Engineer: The target is a putative DNA polymerase III chi subunit from Alphaproteobacteria.

Target sequence: MAEVAFYHLIAWPLERALPKLLERTVESGKRAVVIAGSDARVESLDMVLWTYEADSWLPHGTSRMGHPANQPVWLTMQDENPNGAQFLFLTEGMTSDRLAEYERCFDLFDGNDPQAVQAARERWTACKAAGHDLAYWRQTDQGRWERQA

Starting minibinder: QFHFSYADQQYFIKATEQFKELKKTAGNDKVALLKAKIKVKTEAYEDAKENAENADQLLKKMEQIIKTLKEKLKKQKAKEAAAQ

Structure prediction before any mutation:
Amino acid sequence: MAEVAFYHLIAWPLERALPKLLERTVESGKRAVVIAGSDARVESLDMVLWTYEADSWLPHGTSRMGHPANQPVWLTMQDENPNGAQFLFLTEGMTSDRLAEYERCFDLFDGNDPQAVQAARERWTACKAAGHDLAYWRQTDQGRWERQA
Amino acid sequence: QFHFSYADQQYFIKATEQFKELKKTAGNDKVALLKAKIKVKTEAYEDAKENAENADQLLKKMEQIIKTLKEKLKKQKAKEAAAQ
Repeated sequence: MAEVAFYHLIAWPLERALPKLLERTVESGKRAVVIAGSDARVESLDMVLWTYEADSWLPHGTSRMGHPANQPVWLTMQDENPNGAQFLFLTEGMTSDRLAEYERCFDLFDGNDPQAVQAARERWTACKAAGHDLAYWRQTDQGRWERQA
Repeated sequence: QFHFSYADQQYFIKATEQFKELKKTAGNDKVALLKAKIKVKTEAYEDAKENAENADQLLKKMEQIIKTLKEKLKKQKAKEAAAQ
């Protein structure tokens, strides 16, 4: 059994929402793995985490940099946890066979893409059938998160 | 493009770990949290300035972060004073 939160992105794209969630994760003393769908996407998110705001900075690693045990955030294409993360972030419909190994799992999906929304509903249904503890968060037009279920 | 080396990241990782300890005292006090962030990042800046080689880009990023946090602290103090 895992705690899985579905994050319906509306006002903020992934590139804006993910760094804020990771910032809160690291500031709470937890580590994270982020699973992305391609090498190009990992590289794009790597750049985003260095540049997303002038007053913020998130230490993180990818397989190209190595040293996973020292990284509070690990960006990867693989279903792996090499940095001892407690929180898992799934992007762009990615899934994991290891959800129960994490304290919390986050499924971030594009709420402005109807196919992404439908795919997220299917993942929700599968997670519920597997007995996971689910939460559903919808982003307001102001960028705040409101729990819907 | 803008990639800091693994060695450069160690200054930021140390600041993050030090912030975890200061956060225990600050709790949810926004002014205290901003002061704690400024403290740990200023100490990381001084450590990098003293010890890092070829650190110009790293130090510029650290200076930018500290400046922005100090502006946020000033605004937060004014907001709290106005709320009284």

Analyst: All the structures and binding outcomes here are computed, and none is measured.

Engineer: The first candidate is I65V. In the binder's third helix, I65 rests against target D55 and W57. What happens?

Analyst: It is predicted to bind more weakly, and it cannot be placed reliably on the target. Losing a carbon may loosen the packing in this particular design. The starting sequence remains the current lead.

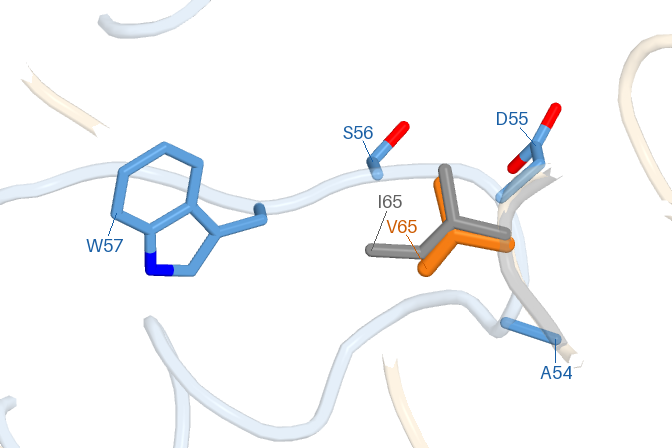
I65V overlaid on the starting pose, with the old side chain gray, the new one orange and target A54, D55, S56 and W57 blue. Throughout, dashed lines are the polar contacts of just the one model drawn; the discussion ignores those that don't recur across predictions.

Engineer: What about K23H? This first-helix lysine just grazes target E27 and S28.

Analyst: Predicted binding is far weaker, with no dependable pose, so K23 stays. Such light contact hardly explains the drop, though a positive charge near E27 may matter.

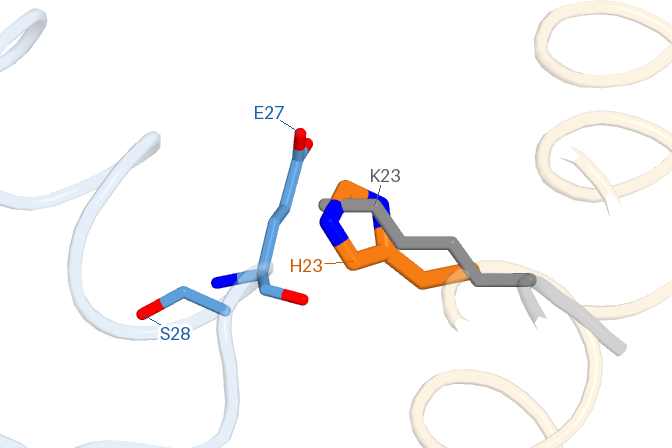
K23H overlaid on the starting pose beside target E27 and S28.

Engineer: Next come F4Y, K20G, K37E and I65V together. Binder F4, in the opening loop, touches target W50, and first-helix K20 meets target G29. Second-helix K37 forms a salt bridge with target E27, while I65 lies against target D55 and W57.

Analyst: This candidate is predicted to bind more tightly and becomes the current lead. Y4 and V65 keep the same partners, while G20 and E37 make no lasting contact. Binder F19 leaves target E27, but target W57 gains packing from binder A15 and hydrogen bonds from T16 and the F12 backbone. The first helix may sit better around W57, though no single replacement can take the credit.

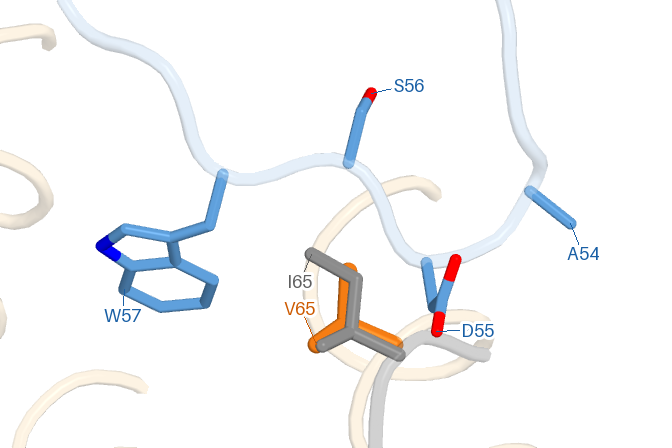
I65V with target A54, D55, S56 and W57.

Engineer: How about Y6E, F12Y, A15K and V65E? In the first helix, Y6 touches target M65, H67 and N70, hydrogen-bonding to N70, and F12 meets target W50, W57 and P59. Binder A15 and V65 both touch W57, and V65 also reaches target D55.

Analyst: It is predicted to bind far more weakly and is dropped. No trustworthy pose emerges. New charges around W57 could be costly to bury, but the replacements cannot be judged separately.

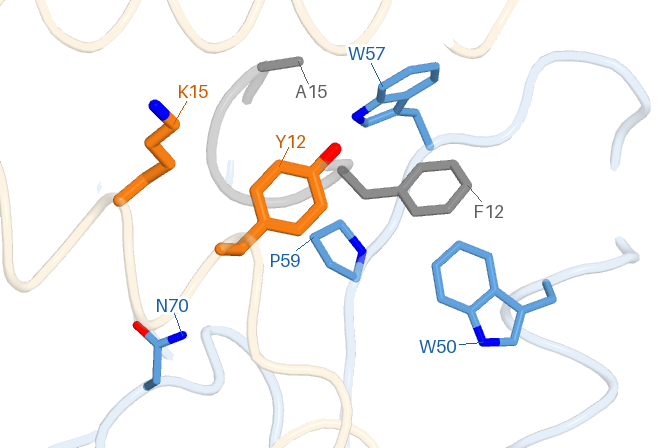
F12Y and A15K superimposed on the lead's pose, with target W50, W57, P59 and N70.

Engineer: And Y4F, where the loop tyrosine leans on target W50?

Analyst: Tighter binding is predicted, making this the current lead. F4 still lies against W50, which suggests that the ring supplies the useful contact and the hydroxyl adds only a cost for shedding water.

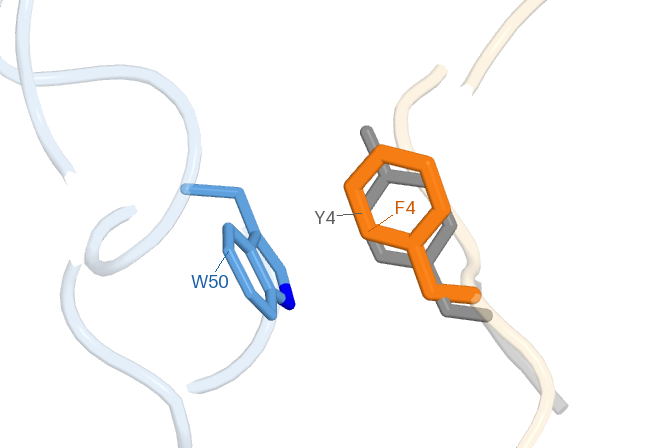
Y4F beside target W50.

Engineer: Binder F12 sits among target W50, W57 and P59, with a backbone hydrogen bond to W57. What does F12T do?

Analyst: The candidate is predicted to bind much more weakly, and its position is uncertain. Threonine is probably too small to fill the space between those rings. F12 is kept.

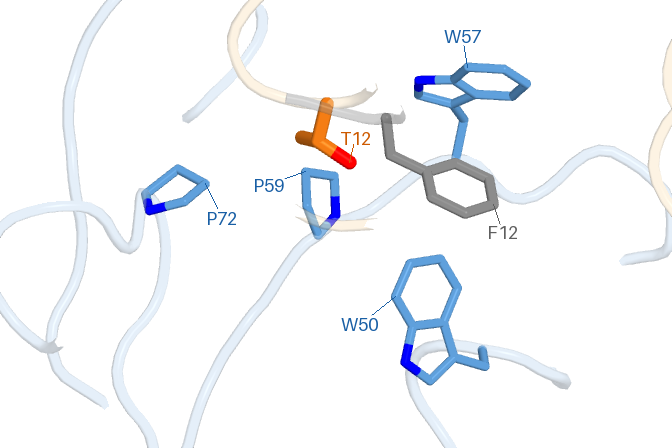
F12T superimposed on the lead's pose, with target W50, W57, P59 and P72.

Engineer: Its neighbour I13 touches target P59 and P72. What about I13P?

Analyst: Predicted binding falls sharply, with no convincing arrangement of the complex, so I13 stays. Proline lacks the backbone hydrogen a helix needs, and it likely distorts the first helix while removing a nonpolar contact.

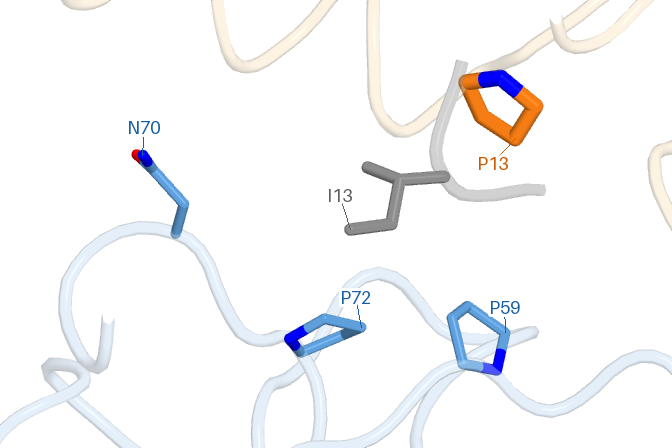
I13P overlaid on the lead's pose near target P59, N70 and P72.

Engineer: Take Q1M, V65I and A81K. Binder Q1 brushes target M47 from the loop, V65 touches target D55 and W57, and third-helix A81 has no regular partner.

Analyst: This candidate is predicted to bind far more weakly, and none of its replacements is kept. M1 settles against M47, I65 adds target S56 to its partners, and K81 stays clear. These contacts do not explain the loss.

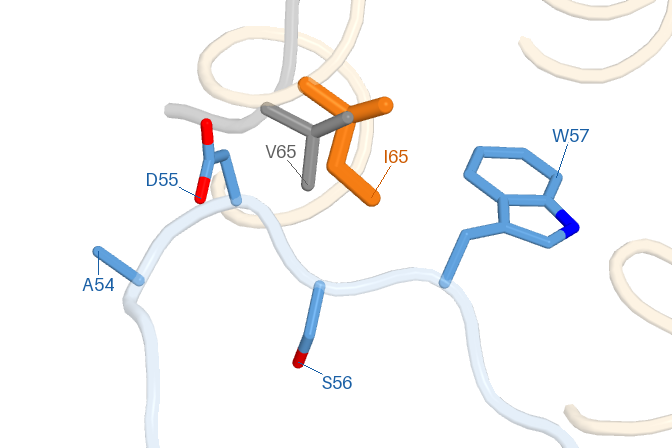
V65I with target A54, D55, S56 and W57.

Engineer: Now F2H, F4K, K41R and K72Q. Loop residues F2 and F4 touch target W50, with F2 also on target T51. Second-helix K41 lies against target W57, and third-helix K72 forms a salt bridge with target D55.

Analyst: Much weaker binding is predicted, without a reliable pose, and the current lead stands. Losing nonpolar cover on W50 or the charge pair with D55 could each contribute.

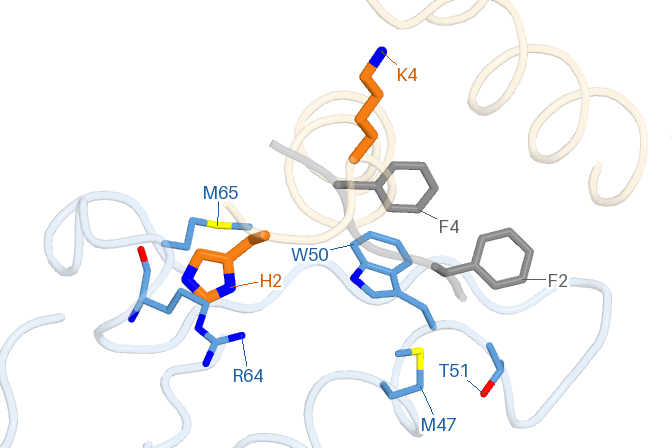
F2H and F4K overlaid on the lead's pose, with target M47, W50, T51, R64 and M65.

Engineer: What if only K72, the partner of target D55, is replaced, as K72L?

Analyst: That is also predicted to bind far more weakly, and its placement is unresolved. Leucine cannot pair with aspartate, so the salt bridge appears important. K72 remains.

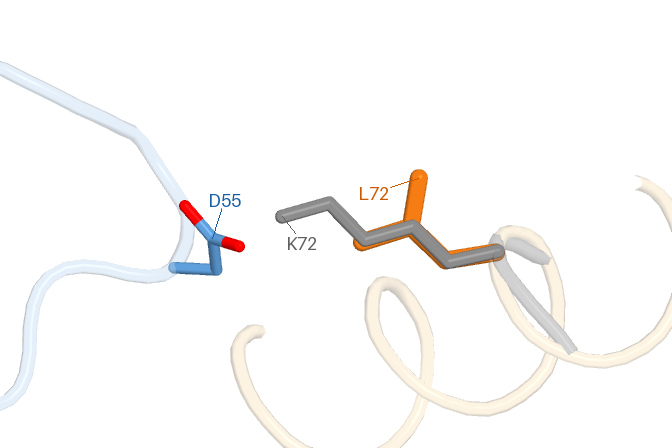
K72L superimposed on the lead's pose beside target D55.

Engineer: Consider Q9N, A15Y, V65Y and T68N. First-helix Q9 touches target W50, P59 and M65 and hydrogen-bonds to target Q71 and the H60 backbone. Binder A15 and V65 meet target W57, while V65 and third-helix T68 meet target D55.

Analyst: The predicted loss in binding is large, so the current lead is unchanged. N9 keeps the hydrogen bonds but loses P59, and Y15 only skims W57. Y65 retains its partners, and N68 adds a hydrogen bond to D55. The tyrosines may crowd W57, or the shorter N9 may fit less well, but neither effect is isolated.

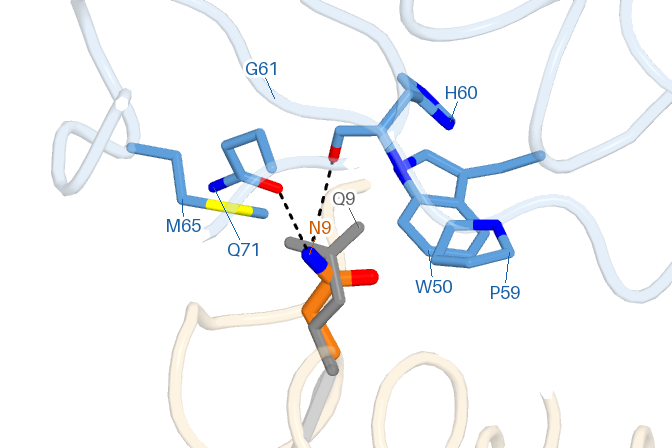
Q9N with target W50, P59, H60, G61, M65 and Q71.

Engineer: How does Y6F fare? Binder Y6 lies against target M65, H67 and N70 and hydrogen-bonds to N70.

Analyst: It is predicted to bind more tightly and takes over as the current lead. F6 keeps the packing without that hydrogen bond, and binder Q64 gains one to the backbone of target A54. The ring seems to matter more than the hydroxyl, whose bond may not repay the loss of water.

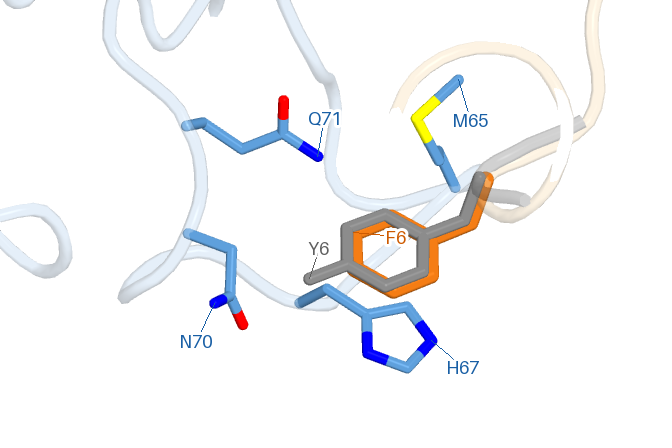
Y6F with target M65, H67, N70 and Q71.

Engineer: Binder F4 still rests on target W50. What about F4W?

Analyst: This one is predicted to bind more weakly, so F4 stays. W4 reaches W50, but the bond from binder Q64 to target A54 disappears. The larger ring may shift how the binder sits.

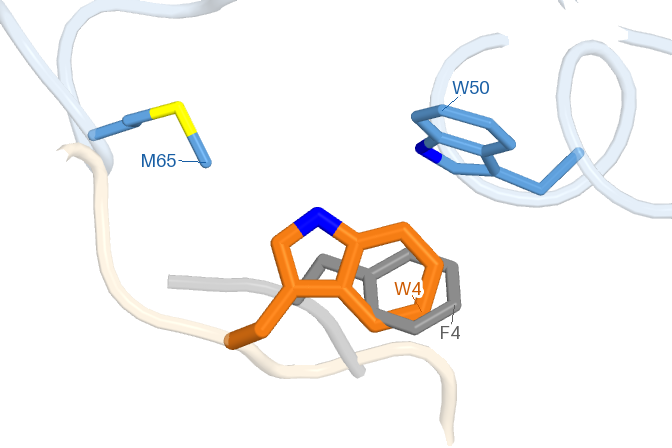
F4W with target W50 and M65.

Engineer: And F2Y? In the current lead, F2 only brushes target M47, W50 and T51.

Analyst: Predicted binding is about the same, and the replacement is not adopted. Y2 rests against T51, apparently with little net benefit.

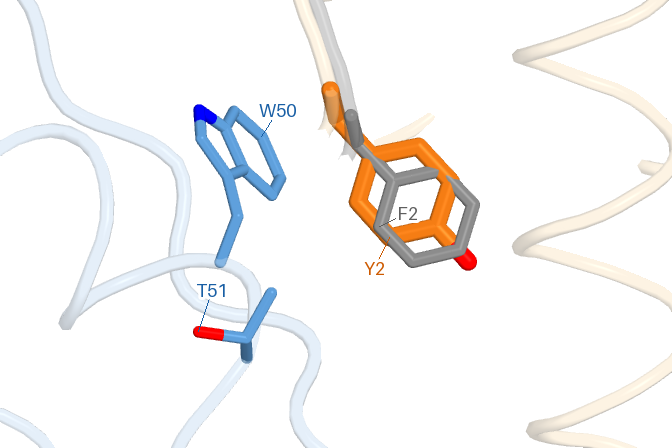
F2Y with target W50 and T51.

Engineer: In the binder's third helix, T68 sits against target D55. What does T68H do?

Analyst: It is predicted to bind far more weakly, and no pose can be trusted. The histidine ring may be too bulky for the space beside D55. The current lead keeps T68.

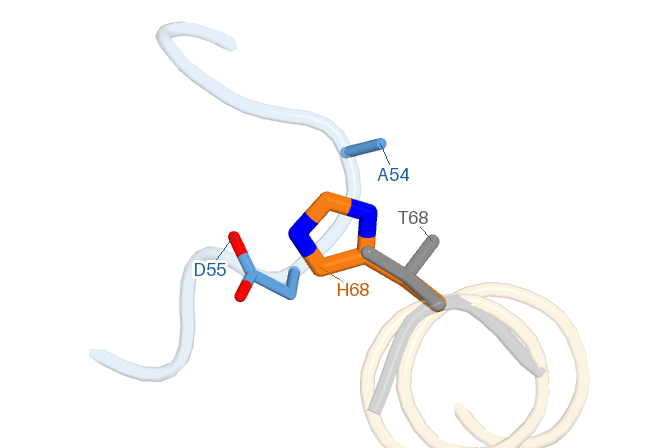
T68H overlaid on the lead's pose beside target A54 and D55.

Engineer: Suppose F2Y comes with F6Y and G20L. Binder F2 grazes target M47, W50 and T51, F6 touches target M65, H67 and N70, and G20 has no stable partner.

Analyst: The combination is predicted to bind more tightly and becomes the current lead. Y2 meets target T51, Y6 regains the hydrogen bond to N70, and L20 lies against target E27. Leucine could add packing and steady the helix better than glycine, but G20L is not tested alone, so the gain belongs to the set.

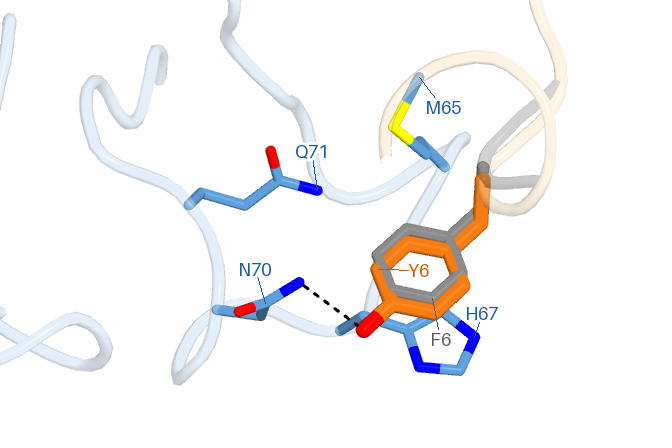
F6Y with target M65, H67, N70 and Q71.

Engineer: What about L69N? This third-helix leucine rests against target D55.

Analyst: Predicted binding hardly changes, and L69 stays. N69 only skims D55, and binder T68 loses contact with target A54. Meanwhile, binder Y2 reaches target W50, and binder K23 hydrogen-bonds to the backbone of target E27. These gains and losses may offset each other.

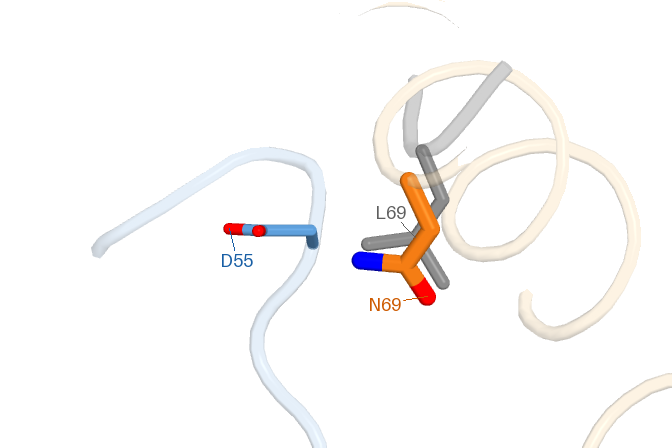
L69N beside target D55.

Engineer: Which design comes out best overall?

Analyst: The current lead, which differs from the start by F2Y, K20L, K37E and I65V. It is predicted to bind far more tightly than the start, and its interface is modelled with confidence.

Final sequence: QYHFSYADQQYFIKATEQFLELKKTAGNDKVALLKAEIKVKTEAYEDAKENAENADQLLKKMEQVIKTLKEKLKKQKAKEAAAQ

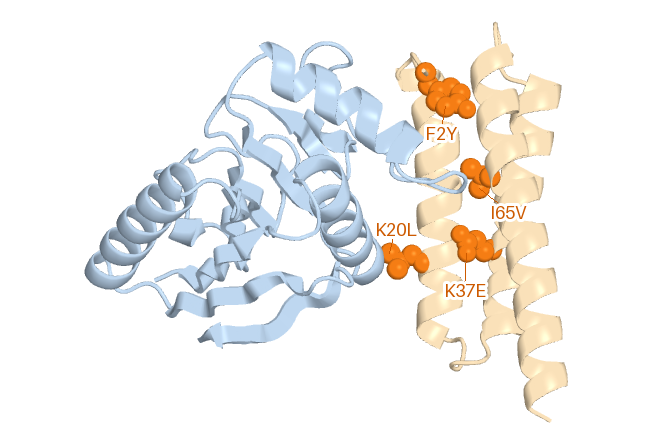
The final complex, with the target pale blue, the binder pale orange and the side chains that differ from the start as orange spheres.

Engineer: So what does this target want from a binder?

Analyst: The predictions favor nonpolar cover for target W50, W57 and P59, supplied by phenylalanine at binder positions 4 and 12 and isoleucine at 13. They also favor an aromatic ring at 6, against target M65, H67 and N70, and lysines at 23 and 72, facing target E27 and D55.

The best design keeps compact A15 and V65 beside target W57, Q9 for hydrogen bonds and L20 against target E27. Support for these comes only from combined replacements, and valine at 65 is unfavorable alone in the starting design. Binder positions 2 and 69 appear more tolerant.

The predictions argue against tyrosine or tryptophan at 4, threonine at 12, proline at 13, histidine at 23 or 68, and losing the charge at 72. Charged or bulky side chains at 15 and 65 also look risky, though they appear only alongside other replacements.